# Recognition of a strand and helix on RimI by a minibinder

The target is the ribosomal protein S18 acetylase RimI from Paraburkholderia: MNDESVVVIVRREDPCTLDGRMLVDEAAACAALYAEDGGQARFCVDDVRSSRSAFVIARAVDGHAIGCGALRRLSFEVAELKRIYRRPEWRGVGALILTFLETAAHDLGYRRVVLQTREANRRAIAFYQRHGYTTTEPFGDYAGVGDARCFMKALPPPREM

The starting design is a minibinder of 63 residues: MIEIYSIFFNGKVITVIQINKKSEKKILKKFKKALEELMKEYGAKEYSIEKTPDGDFKVFVKI

Structure prediction before any mutation:
């Protein structure tokens, strides 16, 4: 590991701020490179402004934004991750975003986390597989989307509290 | 060496921080400053640190 990016901080932030909107737009542009269908899988900021959701921004210690991720409710026991994104020059940030979102999903009482990427996005597929995700049945709007690869990861049992 | 700190308030994760321990005192100072600012934001006066079996850390801050 080089010394260029030695402290990265991931926190909940409002997706409607300038940085949040820019990162979400960048994530959408990156996702579009791999998607063949035009109007599916829109990200709705209202999905991450509720009590059982989260939107996070990863920042360098000097405060500049470098990545984002979102967690929304799919069902009582299942959370969906969306818009997992890092700016290209910031390696390793995806793992931090996953750590936050998976921990937050556990805190919120979810039993499983699901997500989707496209078959053409080989780097994302490898990334999620390295982090313990396994292929699952298409969920939500991805049923019948032939180039969608859906993943799941089980969470530990809920804590007492 | 890369260390990951998950910081909790009232049983919920509020921040995750990655540190590269190869770096010298500058990085520790930045981490301490980030933790202090976070504690002020939440009104926390105390914290404890727990090392996980994976070699990462959990930090529990409280009032």
């Amino acid at each position: 590991m080089n010394d260029e990016s030695v402290v990265v901080i991931v926190r909940r932030e409002d997706p409607c701020t300038l940085d949040g909107r820019m990162l979400v737009d960048e994530a959408a542009a990156c996702a579009a490179l791999y998607a063949e269908d035009g109007g599916q899988a829109r990200f709705c900021v209202d999905d991450v402004r509720s009590s059982r959701s989260a939107f996070v921004i990863a920042r360098a210690v000097d405060g500049h934004a470098i990545g984002c991720g979102a967690l929304r409710r799919l069902s009582f026991e299942v959370a969906e991750l969306k818009r997992i994104y890092r700016r290209p020059e910031w390696r390793g940030v995806g793992a931090l975003i996953l750590t936050f979102l998976e921990t937050a999903a556990h805190d919120l009482g979810y039993r499983r986390v699901v997500l989707q990427t496209r078959e053409a996005n080989r780097r994302a597929i490898a990334f999620y597989q390295r982090h313990g995700y396994t292929t699952t049945e298409p969920f939500g709007d991805y049923a019948g989307v032939g180039d969608a690869r859906c993943f799941m990861k089980a969470l530990p049992p809920p804590r007492e509290m | 060496m890369i260390e990951i700190y998950s910081i909790f308030f009232n049983g919920k994760v509020i921040t995750v921080i990655q540190i590269n321990k190869k770096s010298e005192k500058k990085i520790l100072k930045k981490f301490k400053k980030a933790l202090e600012e976070l504690m002020k934001e939440y009104g926390a006066k105390e914290y404890s640190i727990e090392k996980t079996p994976d070699g990462d850390f959990k930090v529990f801050v409280k009032i």

The site has two main parts. A RimI strand, Val6 to Arg12, pairs with the binder's second strand through backbone hydrogen bonds. Beside it, a RimI helix presents a largely nonpolar face formed by Leu96, Thr99, Phe100, Thr103 and Ala104, with Asp107 at one end. All structures here are modelled, and every statement about binding is a prediction from those models, not a measurement.

## The paired strands and their flanks

The first variant combines Q18E and E41R, and is predicted to impair binding severely. In the starting design, binder Gln18 pairs with the backbone of target Val8 and rests against target Leu96, while binder Glu41 forms a salt bridge with target Arg11. The variant has no reliable placement on RimI. Arginine at position 41 would plausibly repel its former partner, but the two changes cannot be separated here.

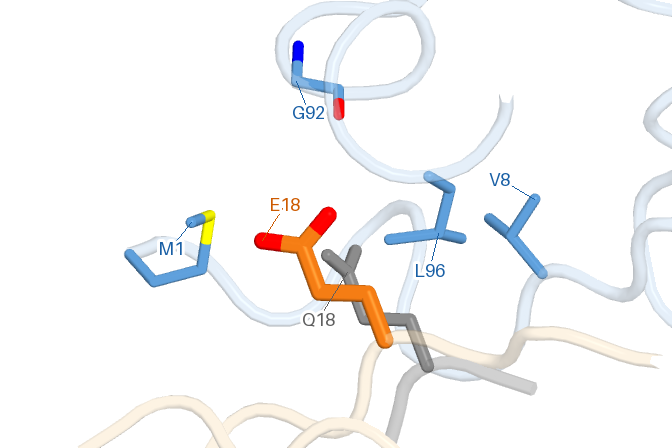
Q18E laid onto the earlier pose near target Val8 and Leu96, with the old side chain gray, the new one orange and target residues blue. Each close-up shows one of several predicted models, with close polar atoms joined by dashes; a bond that most other predictions lack is treated as absent in the text.

With K12M and T15W, the design underperforms badly in silico. Binder Lys12 originally lies against target Asp107, and binder Thr15 against target Arg11. No dependable complex emerges to show what replaces these contacts, although tryptophan may be too bulky for a position on the paired strand.

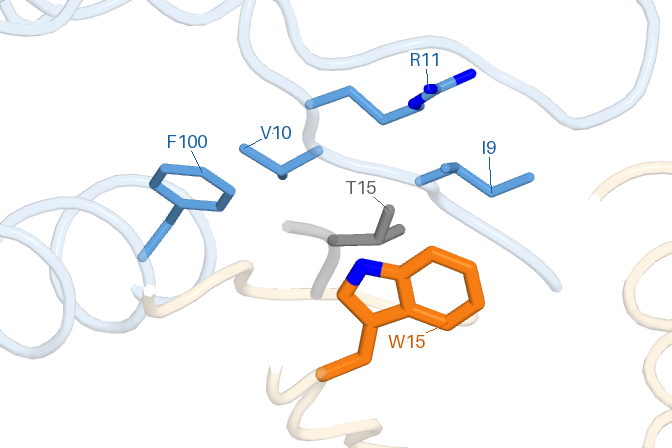
T15W laid onto the earlier pose, with target Ile9, Val10, Arg11 and Phe100.

Pairing K12I with V16A is predicted to impair binding greatly. Binder Val16 links both parts of the site, its backbone bonding to target Val10 and its side chain meeting target Leu96, Thr99 and Phe100. Alanine would fill much less of this hydrophobic space. That remains an inference, since the variant's position is uncertain and the lysine beside target Asp107 is also replaced.

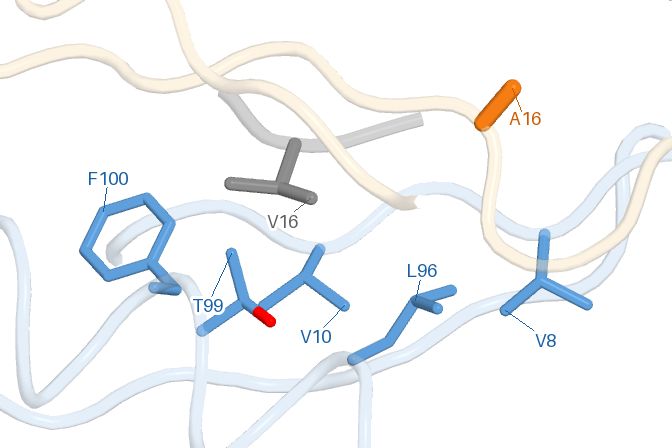
V16A laid onto the earlier pose, with target Val10, Leu96, Thr99 and Phe100.

The variant carrying F8L and E41D underperforms by a wide margin in silico. Phe8, on the binder's first strand, normally contacts target Thr103. Leucine offers less surface there, and aspartate keeps the charge of binder Glu41 with less reach toward target Arg11. Either loss could matter, but the model settles on no clear arrangement.

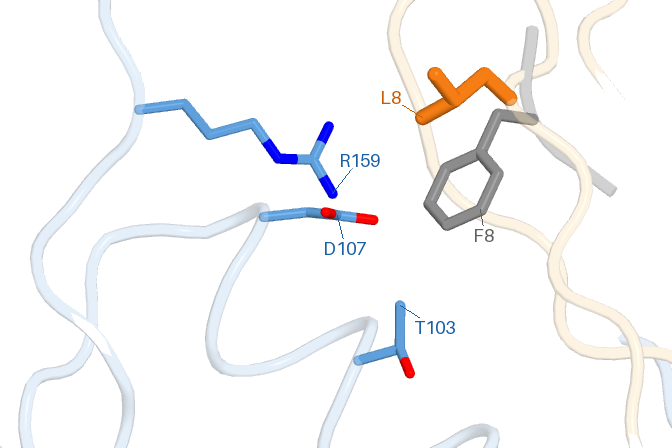
F8L laid onto the earlier pose, with target Thr103, Asp107 and Arg159.

F8L with G11A is predicted to impair binding sharply. Gly11, in a binder loop, makes a backbone hydrogen bond to target Arg159 in the starting design, and alanine could restrict that turn. This variant also lacks a trustworthy pose. F8L is common to both results, which casts suspicion on it without isolating it.

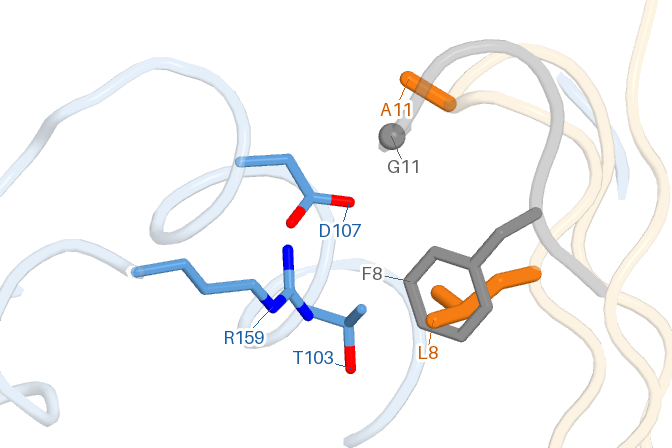
F8L and G11A, with target Thr103, Asp107 and Arg159.

Introducing K12E and A34N gives a design that strongly underperforms in silico. Ala34, on the binder's helix, only grazes target Ile9. Asparagine would bring a polar amide to that nonpolar neighbor, and glutamate at position 12 would put a negative charge beside target Asp107. Without a credible modelled complex, both explanations are tentative.

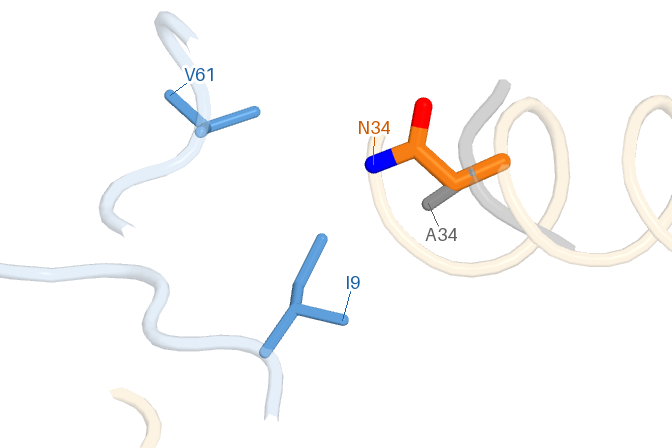
A34N laid onto the earlier pose, with target Ile9 and Val61.

K12M and I17V together are predicted to impair binding heavily. Binder Ile17 lies across the strand pair from target Ile9, and valine, one carbon smaller, may loosen their contact. The variant cannot be placed with confidence, so neither change's share is known. The starting design remains the best design so far.

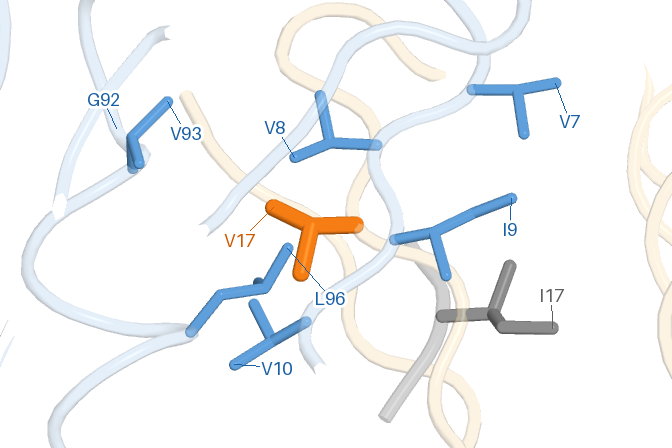
I17V laid onto the earlier pose, with target Val7 to Val10 and Leu96.

The variant with T15A and N20K far outperforms the starting design in silico. Binder Ala15 only brushes target Arg11, against which threonine had pressed, and binder Leu38 now meets that arginine. Binder Lys20 keeps the backbone bond to target Val6, though not asparagine's packing against it. The smaller residue at 15 may let the binder's helix approach, but the credit belongs to the pair. Both changes are carried forward.

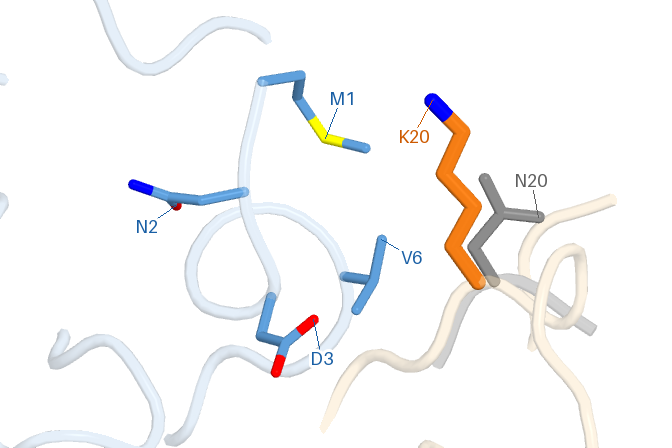
N20K, with target Met1, Asn2, Asp3 and Val6.

## The face of the RimI helix

Adding S6N and V13F to this design is predicted to impair binding. Binder Phe13 retains valine's contacts with target Phe100, Thr103 and Ala104 and its backbone bond to target Asp107, and now also presses on that aspartate. Binder Asn6 loses serine's faint contact with target Thr99. Although binder Val16 gains packing on target Val10, binder Ile4, Phe8 and Lys12 all lose theirs on the helix. The larger ring may be propping the surfaces apart, and neither change is kept.

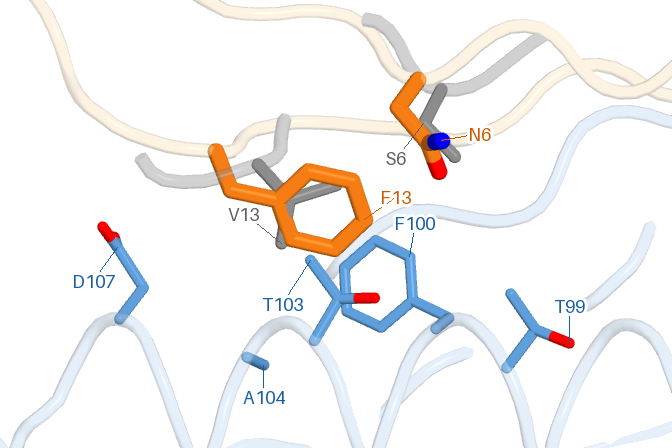
V13F and S6N, with target Thr99, Phe100, Thr103, Ala104 and Asp107.

Together, I4V, S6R and K12M are predicted to improve binding. Binder Val4 still reaches target Leu96, though binder Val16 no longer does. The long side chain of binder Arg6 lies along target Thr99 and Thr103 and hydrogen-bonds to the latter, while binder Met12 adds target Leu108 to its contact with Asp107. Broader coverage of the helix is the likely benefit, and all three changes are kept. The earlier losses involving K12M may therefore reflect T15W and I17V, or the different background.

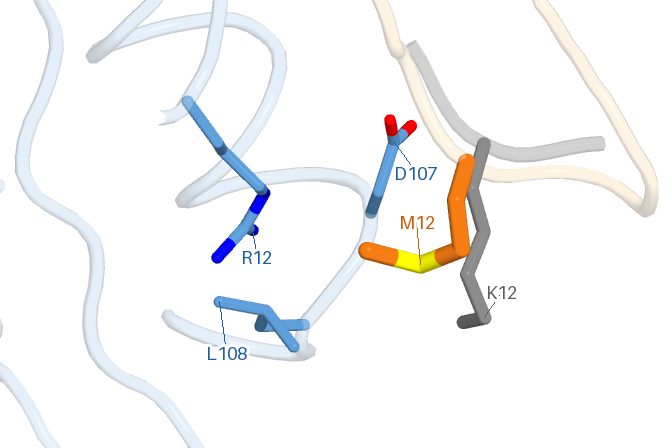
K12M, with target Arg12, Asp107 and Leu108.

## The rim of the site and RimI's N-terminal segment

A variant bearing I7V, K30I and K51E performs about as well in silico as the best design so far. Binder positions 7 and 51 make no lasting contact with RimI before or after. On the binder's helix, Ile30 keeps lysine's contact with target Val61 and adds target Val7, but the extra nonpolar contact brings no evident net gain. The changes are set aside.

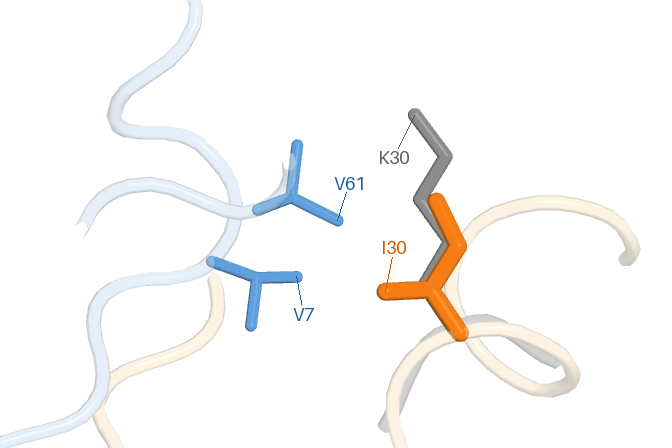
K30I, with target Val7 and Val61.

The combination of F8A, G11D and K20M is predicted to impair binding drastically. Binder Ala8 fails to reach target Thr103, and binder Arg6 also loses its packing there. Binder Asp11 merely skims target Val10 to Arg12 and Phe100, whereas glycine lay near target Asp107. Binder Met20 loses both the backbone bond and the packing at target Val6. Losses at both ends of the site suggest that the whole binder shifts.

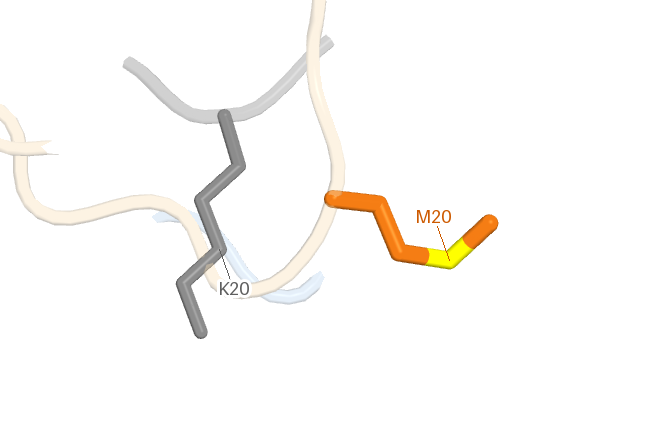
K20M, with the earlier binder laid onto the new pose and no target residue drawn.

I17F with K20R leaves predicted binding essentially unchanged. Binder Phe17 contacts target Ile9 as isoleucine does, so there appears to be room for a ring. Binder Arg20 gives up the backbone bond to target Val6 and only grazes target Asp3, Val6 and Arg91, while binder Val16 regains target Leu96. Gains and losses may cancel, and the variant is not retained.

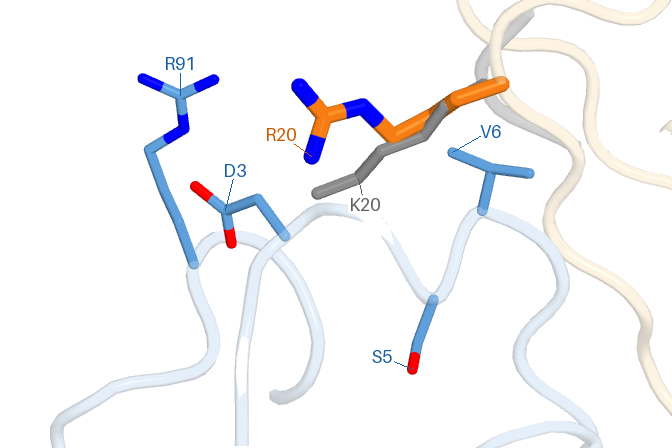
K20R, with target Asp3, Ser5, Val6 and Arg91.

With K21S and S23T, the variant outperforms the best design so far in silico. At the end of the binder's second strand, Lys21 had hardly reached target Val6, whereas serine sits against target Ser5 and hydrogen-bonds to it. Binder Lys30 also gains contacts with target Ser5 and Val7. Loop position 23 makes no steady contact in either form, so the short polar residue at 21 is the likelier contributor. Both changes are carried forward.

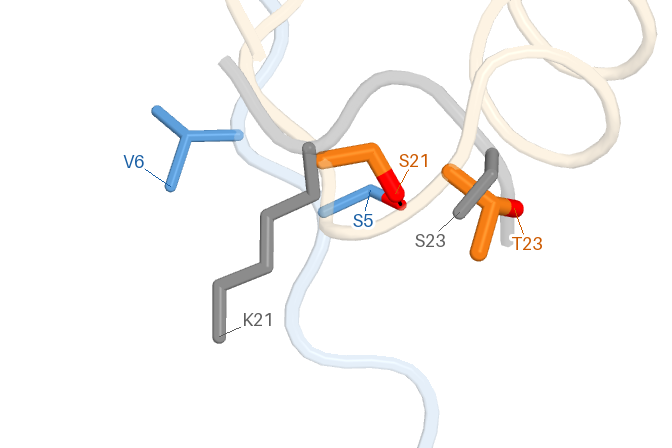
K21S and S23T, with target Ser5 and Val6.

Q18E and K22L are predicted to make little difference to binding. Binder Glu18 preserves the backbone bond to target Val8 and the contact with target Leu96. Leucine at loop position 22 removes a salt bridge to target Glu4, with no apparent net cost. Tolerance of Q18E here points toward E41R as the trouble in the first variant, although the backgrounds differ. Neither change is adopted.

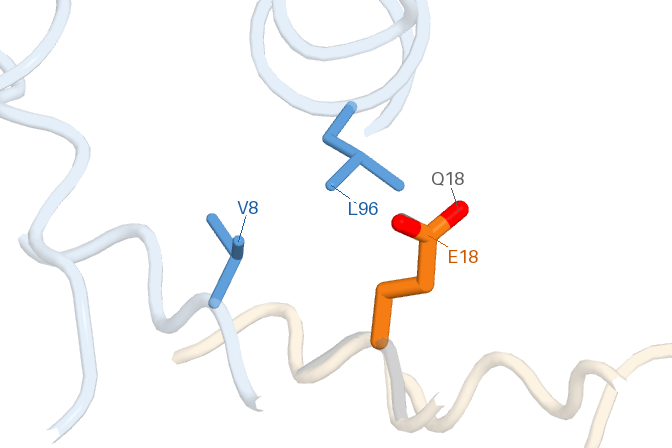
Q18E, with target Val8 and Leu96.

The variant containing A15V and K30Y underperforms severely in silico. Binder Lys30 forms a salt bridge with target Asp3 and contacts target Ser5 and Val7, and tyrosine retains only the serine contact. Binder Val15 loses alanine's light contacts around target Arg11, and binder Val16 loses target Thr99. The missing charge may contribute, as may the return of a threonine-like branched shape at 15. Both changes are discarded.

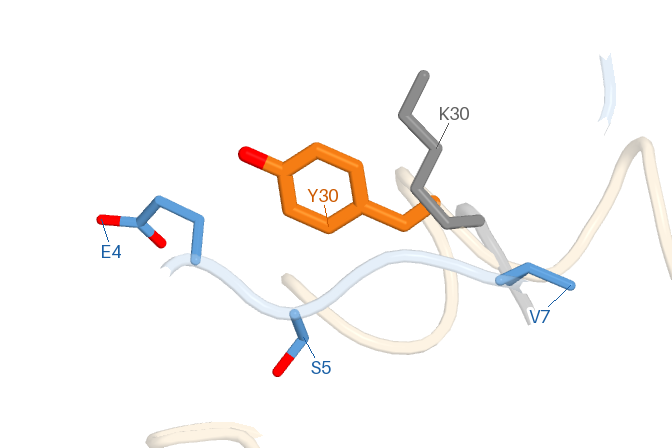
K30Y, with the earlier binder laid onto the new pose near target Glu4, Ser5 and Val7.

## The whole interface

The best design overall carries I4V, S6R, K12M, T15A, N20K, K21S and S23T, and far outperforms the starting design in silico, with a confidently modelled interface: MIEVYRIFFNGMVIAVIQIKSKTEKKILKKFKKALEELMKEYGAKEYSIEKTPDGDFKVFVKI

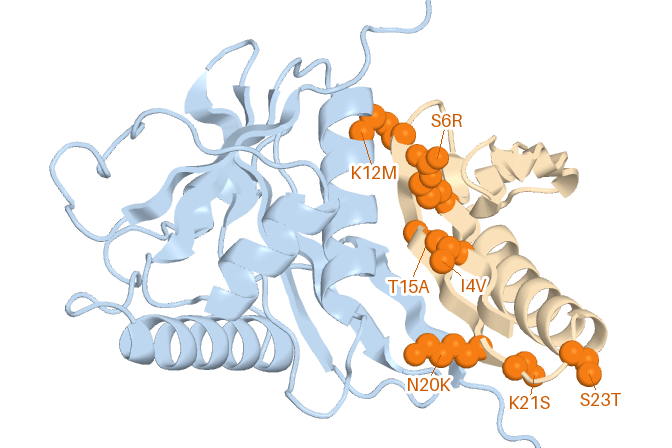
The final complex, with the target pale blue, the binder pale orange and side chains that differ from the start as orange spheres.

The predictions favor a binder strand whose positions 16, 18 and 20 pair with the backbone of target Val10, Val8 and Val6. Over the RimI helix, they favor valines at binder positions 4, 13 and 16, phenylalanine at 8, and the long side chains of Arg6 and Met12. Nonpolar binder residues at 17 and 19 cover target Ile9 and Val7, and position 15 fares best as a small alanine. At the margins, the favored binder residues are polar: Ser21 for target Ser5, Lys30 for target Asp3 and Glu41 for target Arg11. The salt bridge from binder Lys22 appears dispensable.

The predictions disfavor added bulk at binder positions 13 and 15, smaller side chains at 8, 16 and 17, replacement of Gly11 or Glu41, an acid at 12 and tyrosine at 30. Because every change is made alongside others, each of these preferences is an inference.